# Mutating a minibinder against a CBS domain protein

This site on a CBS domain-containing protein from unclassified Deltaproteobacteria mixes aromatic and aliphatic side chains with charges of both signs. A binder must cover the nonpolar surface while leaving the charged groups a partner or access to water. The starting design is a helical minibinder of 66 residues.

Target sequence: MEGESLEKEYIKHFLFVFAERRLSGTERRPVKVREFMTVRPVTVKPSDAIKEALDKIEKGKFRHLPVVDGDGKLVGIISDRDIRLIHPSPLFVRPEHAPAQLLMIKVRQAAVLNPVVIGPEASLEEATKLILHWEIGALPVVDKGNVLVGIITYADLLREFLARDKKS

Starting binder: SAKYKARLKALKALHKTMKKAEEKDAFSDEHEDLFREYMRLRRNKNSTEKDYKNLLKKVKEAEKKL

The predicted pose of the binder on its target:
């Protein structure tokens, strides 16, 4: 029973660490998504081969790429894990055939379509609640027209929580 | 309970390891995955003491790399 209280306080602290931001001067206010998000994230199209997504993930050390159409509107999100679920393991694919399979499978076949999203004027606390509730690794940020404007990741929030919790 | 003790032990070790990784600028996908595994086990009513002991083992292996 005592340990339950400690665990609940840890998770509560993670959830609410983003409730305020220390700005220039003495004012504190809720942190907005647009103030924390990665702007202009690297993206892919639904018609791209998963090889292109995999190359971008490896080059940029990303785990997630938003999937956008020709108008920049969000269609989906693809992760390294989604690719692994469809892309054969190197242990099961002969090296001479691996590039062809990566060229044949399209992003739309591996991506999570119509993902959970958030607006740029929402609070970072709301973003954290969505990530925890839906157990998702990344949250695309879209404007009112469904145009992609940024991304927030689970890792970004967790790293920031750990950095702010300087002395534990 | 034994499950309860194992869960708390895993959380304490996980926090320590992630904190150390962040302080060394070594926080990685592995640390995120360990935290998410903890949260998934916590939500799963069918999780067991063994699940938390296995998680603790993974956390300790990750700490050794730091």
């Amino acid at each position: 029973m005592e340990g339950e209280s400690l665990e609940k306080e840890y998770i509560k602290h993670f959830l609410f660490v983003f409730a305020e931001r220390r700005l220039s001067g003495t004012e504190r206010r809720p942190v907005k998504v647009r103030e924390f998000m990665t702007v202009r994230p690297v993206t892919v199209k639904p018609s791209d081969a998963i090889k292109e997504a995999l190359d971008k993930i490896e080059k940029g050390k990303f785990r997630h790429l938003p999937v956008v159409d020709g108008d920049g509107k969000l269609v989906g999100i693809i992760s390294d894990r989604d690719i692994r679920l469809i892309h054969p393991s190197p242990l099961f694919v002969r090296p001479e055939h691996a590039p062809a399979q990566l060229l044949m499978i399209k992003v739309r076949q591996a991506a999570v379509l119509n993902p959970v999203v958030i607006g740029p004027e929402a609070s970072l606390e709301e973003a954290t609640k969505l990530i925890l509730h839906w157990e998702i690794g990344a949250l695309p940020v879209v404007d009112k027209g469904n145009v992609l404007v940024g991304i927030i990741t689970y890792a970004d929030l967790l790293r920031e929580f750990l950095a702010r919790d300087k002395k534990s | 309970s034994a499950k309860y003790k194992a869960r708390l032990k895993a959380l304490k070790a996980l926090h320590k390891t992630m904190k150390k990784a962040e302080e060394k600028d070594a926080f990685s996908d592995e640390h995120e995955d360990l935290f998410r595994e903890y949260m998934r086990l916590r939500r799963n009513k069918n999780s067991t003491e063994k699940d938390y002991k296995n998680l603790l083992k993974k956390v300790k292996e990750a700490e050794k790399k730091l």

Each effect is judged from a predicted complex, so structures and outcomes alike are computed, not measured. Every mutant is built on the baseline, the best design so far.

## 1. R to K at position 43

R43, in the binder's second helix, hydrogen-bonds to the backbone of target L132 and H133 and forms a salt bridge with E135. With lysine here, the target is predicted to find the binder a tighter partner, and K43 joins the baseline. It only grazes target H133 and E135, while binder E22 gains a salt bridge to target R159. That distant pairing may help; the local contacts do not explain the gain.

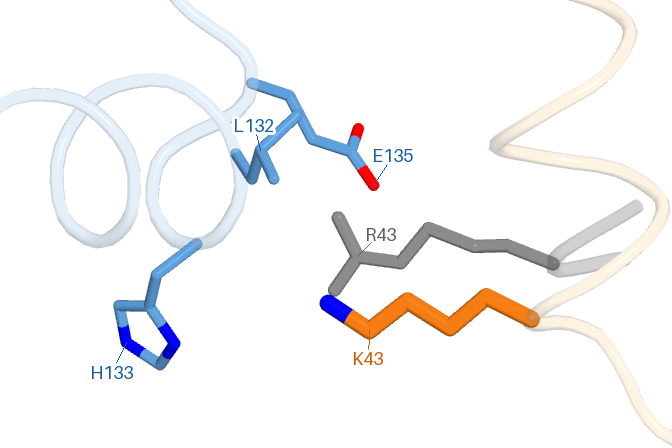
R to K at position 43, with the old side chain gray, the new one orange, and target L132, H133 and E135 blue. Dashes in these pictures mark polar contacts in a single prediction; the discussion ignores those that don't recur across predictions.

## 2. K to E at position 43

Glutamate replaces the lysine that brushes target H133 and E135. Computed binding is far weaker, so K43 stays. The binder adopts another pose, in which E43 has no lasting contact. Repulsion from target E135 is a plausible cause.

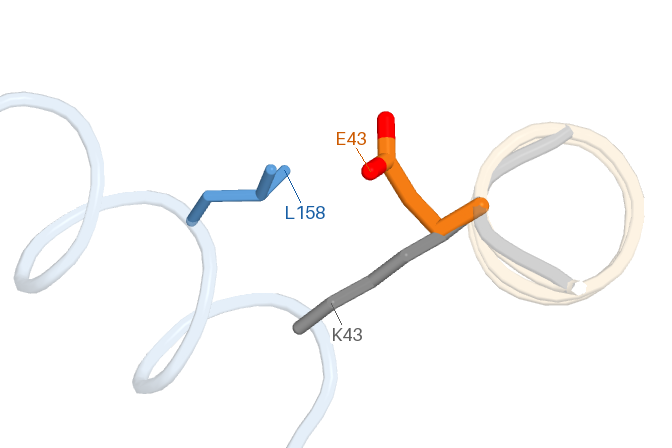
K to E at position 43, superimposed, with target L158.

## 3. R to F at position 36

Binder R36, in helix 2, hydrogen-bonds to the target's E135 backbone and lies against Y154, close to the like-charged R63. Relative to the baseline, phenylalanine gives a much poorer predicted binder. No reliable pose emerges, perhaps because the ring cannot donate that hydrogen bond.

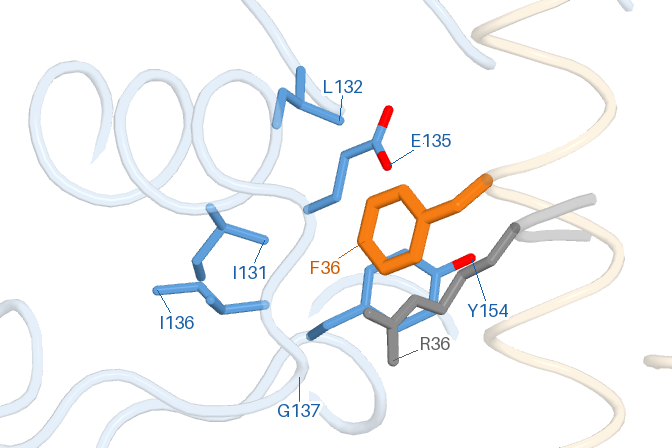
R to F at position 36, with target residues including E135 and Y154.

## 4. L to Y at position 8, D to N at position 33

In the binder, L8 of helix 1 touches target G3, E4 and E7, and D33 of helix 2 forms salt bridges with target R63 and R81. The target is expected to find this mutant a far looser partner. Its placement is uncertain, and either added bulk or lost charge could be responsible.

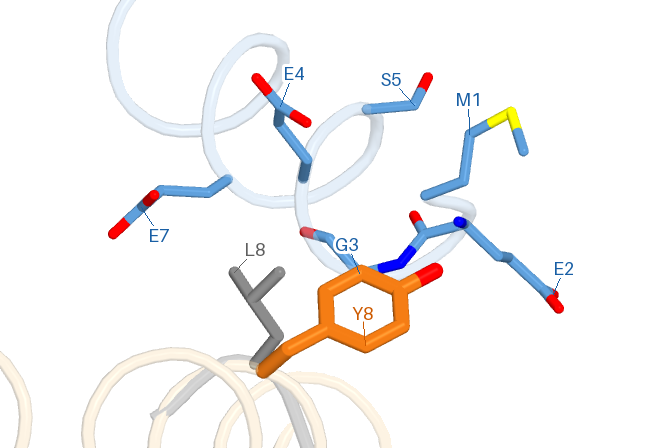
L to Y at position 8, superimposed, with target residues including G3, E4 and E7.

## 5. F to I at position 35

Binder F35, in helix 2, nestles among target Y10, F14, Y154 and L158. The computed result for isoleucine is much weaker binding. The binder sits differently, with I35 against target F14 and F161. A smaller, branched side chain probably cannot replace the ring in this aromatic cluster.

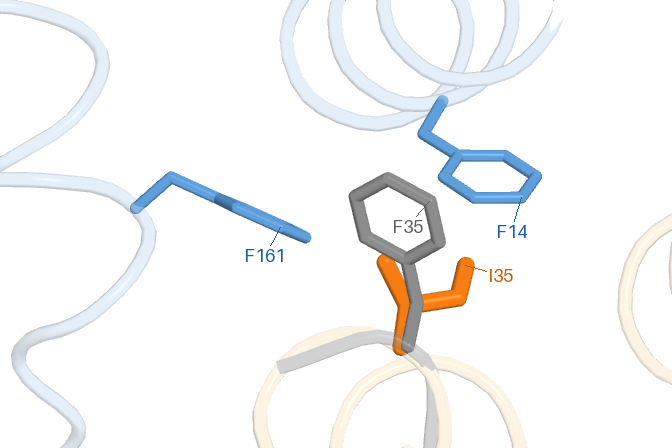
F to I at position 35, superimposed, with target F14 and F161.

## 6. L to R at position 11

Binder L11, in helix 1, rests on target L6, E7 and Y10. Arginine makes the modelled binder far poorer than the baseline. It still touches target Y10, but the pose shifts: binder Y4 loses its hold on target E4, and binder R7 its salt bridge to target E7. A long, charged side chain seems ill suited to this largely nonpolar contact.

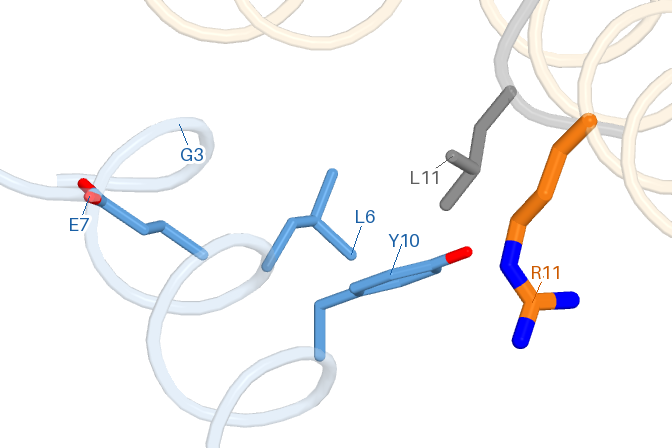
L to R at position 11, with target G3, L6, E7 and Y10.

## 7. E to A at position 32

Binder E32, in helix 2, pairs its charge with target R63 and leans on Y154. With alanine, the target is predicted to hold the binder much more loosely. The pose changes, leaving A32 in faint contact with target F161. The lost salt bridge likely helps orient the helix.

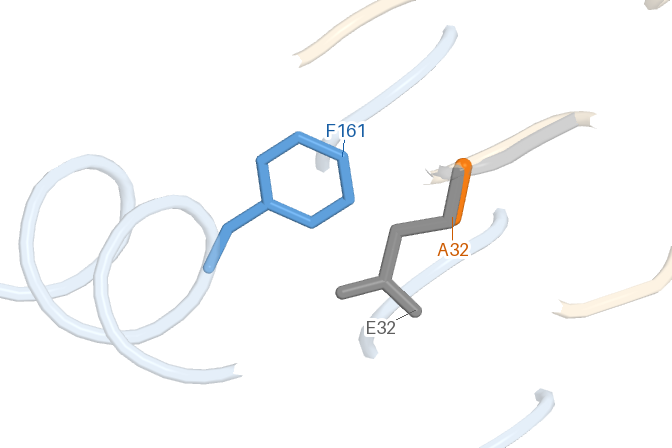
E to A at position 32, superimposed, with target F161.

## 8. K to L at position 19, F to W at position 35

Binder K19, in helix 1, skims target L162, D165 and K166, while binder F35 occupies the aromatic cluster. Binding is computed to be far weaker, with no dependable pose. Tryptophan may be too large, but its effect cannot be separated from that of leucine.

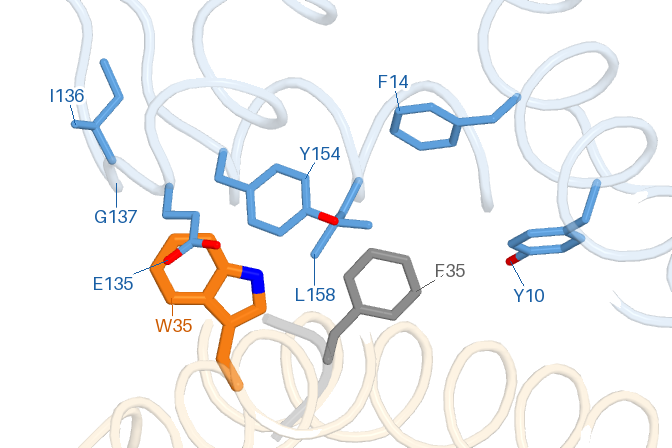
F to W at position 35, with target residues including Y10, F14, Y154 and L158.

## 9. R to N at position 36

Asparagine replaces the arginine that reaches target Y154 and the E135 backbone. Against the baseline, this is a much poorer predicted binder, and its position is unresolved. Asparagine can donate hydrogen bonds but is probably too short here, and it lacks arginine's charge.

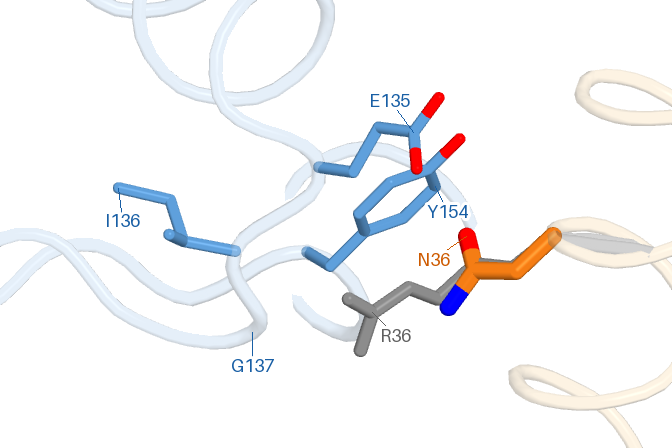
R to N at position 36, superimposed, with target E135, I136, G137 and Y154.

## 10. F to E at position 35

Glutamate replaces the ring lying among target Y10, F14, Y154 and L158. The target is expected to find this binder a far looser partner. No clear pose forms, plausibly because burying a carboxylate among these residues is costly.

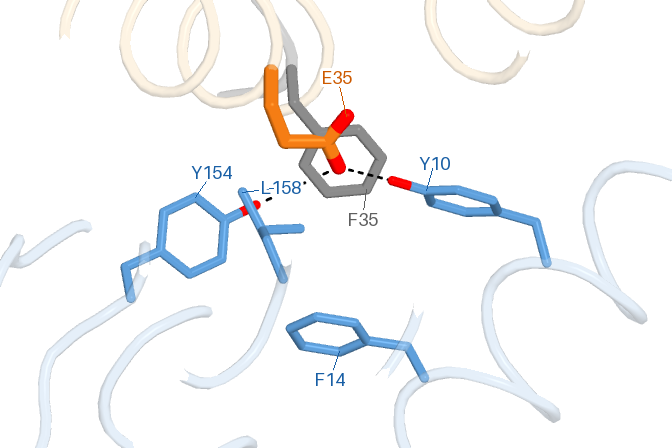
F to E at position 35, with target Y10, F14, Y154 and L158.

## 11. L to T at position 11, F to N at position 27

Binder L11 contacts target L6, E7 and Y10, and F27, in a binder loop, covers target L158, R159 and L162. The pair gives much weaker computed binding and an uncertain placement. Both mutations remove nonpolar surface, so either could account for the loss.

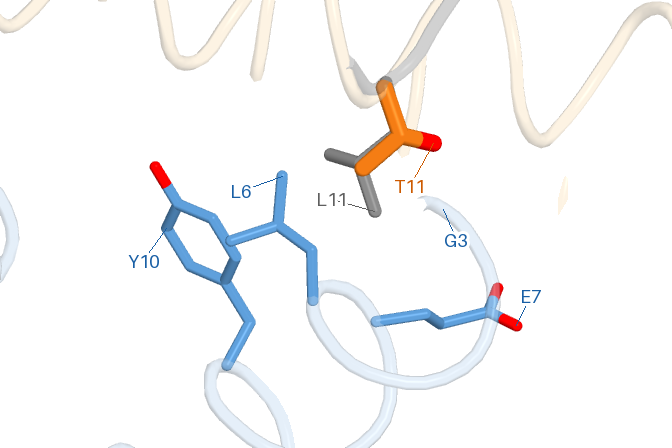
L to T at position 11, superimposed, with target G3, L6, E7 and Y10.

## 12. H to Y at position 15, D to E at position 33

Binder H15, in helix 1, hydrogen-bonds to target Y10 and D165 and touches L6; binder D33 pairs with target R63 and R81. The mutant is modelled as a far poorer binder than the baseline and cannot be placed reliably. Both side chains grow, and either may upset the spacing of these polar contacts.

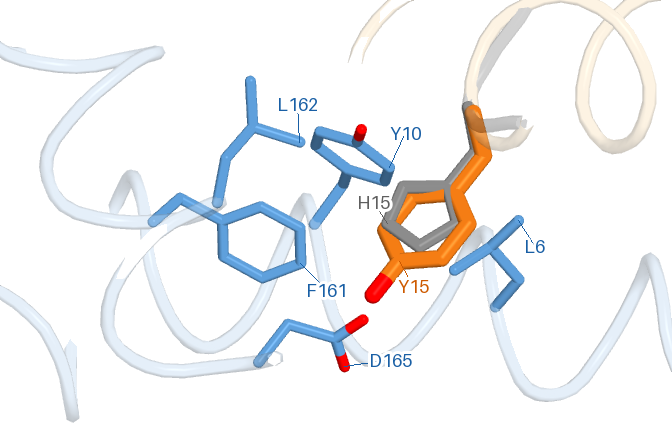
H to Y at position 15, superimposed, with target L6, Y10, F161, L162 and D165.

## 13. M to I at position 18, F to G at position 35

Binder M18, in helix 1, lies on target Y10, L158 and L162, adjoining the surface under binder F35. With both mutations, the target is predicted to find a much looser partner, with no settled pose. Glycine presumably leaves a cavity, although isoleucine may contribute too.

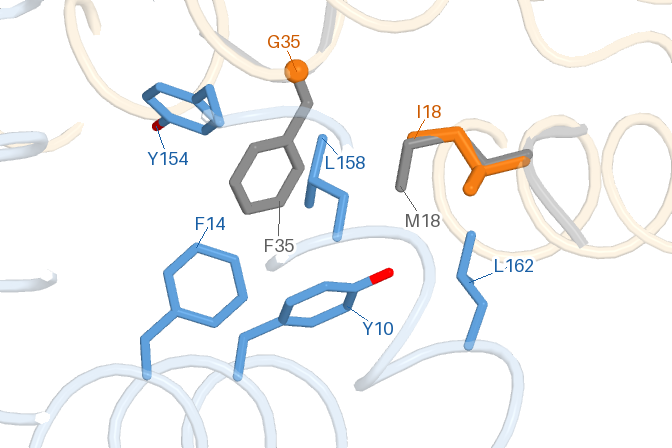
M to I at position 18 and F to G at position 35, superimposed, with target Y10, F14, Y154, L158 and L162.

## 14. R to S at position 7, K to Y at position 12

In binder helix 1, R7 forms a salt bridge with target E7, and K12 with target E2. Computed binding is tighter, and both mutations enter the baseline. S7 hydrogen-bonds to target E7, while Y12 has no persistent contact. Binder L8 trades target G3 and E4 for L6, and binder Y4 loses its hydrogen bond to target E4. Binder H15 gains contact with target F161, and binder K19 bonds to the target's D165 backbone. The helix may settle more favorably, but neither mutation can be credited alone.

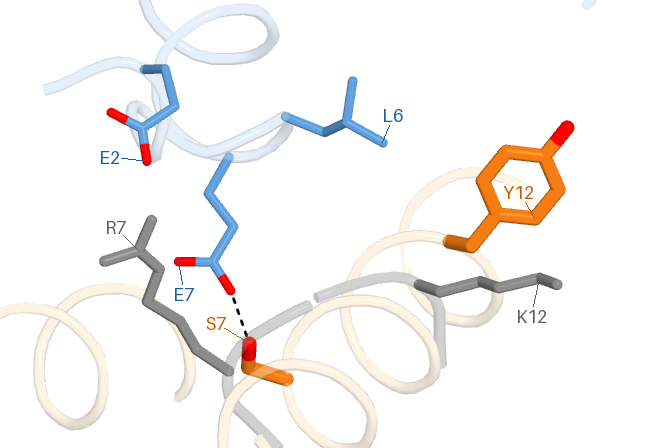
R to S at position 7 and K to Y at position 12, with target E2, L6 and E7.

## 15. F to Y at position 27, R to Q at position 36

Binder F27 covers target A155, L158, R159 and L162; binder R36 engages target E135 and Y154, near the like-charged R81. Relative to the baseline, the mutant is a far poorer predicted binder, without a trustworthy pose. Losing arginine may suffice, as in mutants 3 and 9, but tyrosine is not tested alone.

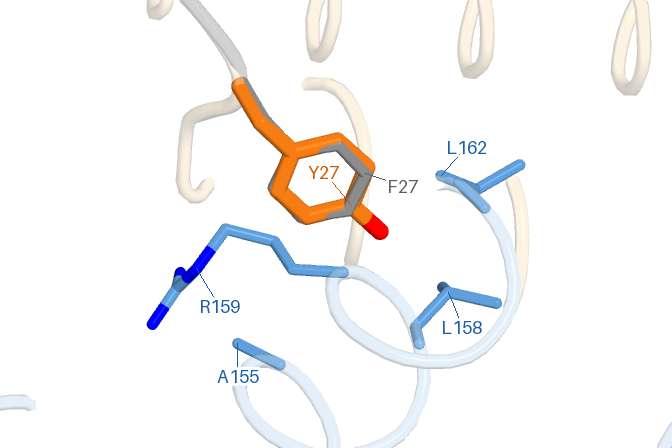
F to Y at position 27, superimposed, with target A155, L158, R159 and L162.

## 16. H to F at position 15, E to M at position 32

Binder H15 hydrogen-bonds to target Y10 and D165 and touches F161; binder E32 pairs with target R63 beside Y154 and A155. The target is expected to hold this mutant far more loosely, in no definite orientation. Each mutation removes a polar partner, which nonpolar bulk probably cannot replace, though their shares are unknown.

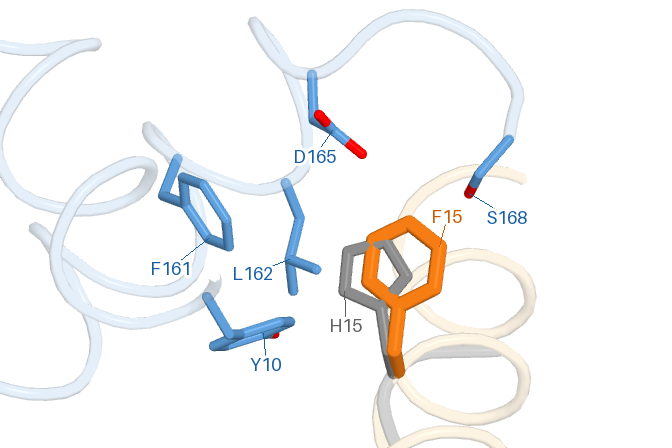
H to F at position 15, superimposed, with target Y10, F161, L162, D165 and S168.

## What the target wants

The best design is mutant 14, which differs from the start by S7, Y12 and K43. It is predicted to bind more tightly, through a confidently modelled interface.

Final binder: SAKYKASLKALYALHKTMKKAEEKDAFSDEHEDLFREYMRLRKNKNSTEKDYKNLLKKVKEAEKKL

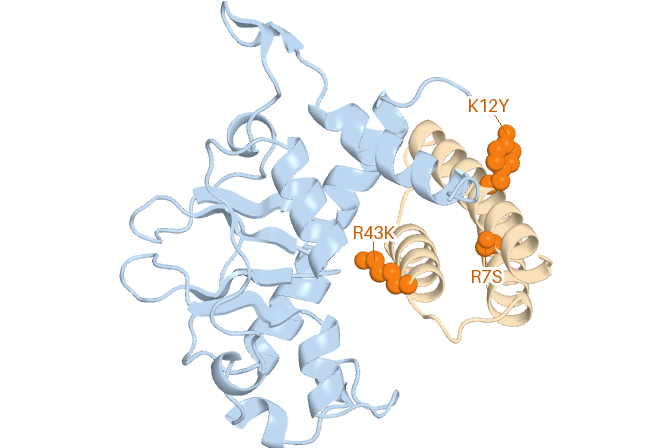
The final complex, with the target pale blue, the binder pale orange and the mutated side chains as orange spheres.

The predictions favor a nonpolar core: phenylalanine at binder position 35 against target Y10, Y154 and L158, and leucine at 11 against target Y10. Around it, they favor glutamate at 32 for target R63 and arginine at 36 for the target's E135 backbone. Binder M18 and F27 extend the core, and H15 and D33 add polar contacts, but these are changed only in double mutants, so their individual requirements are less certain.

The predicted gains come at the margins, from lysine at binder position 43 and from serine at 7 together with tyrosine at 12. The predictions disfavor shrinking or charging the core, removing the acid at 32, replacing the long hydrogen-bond donor at 36, and placing an acid at 43 beside target E135.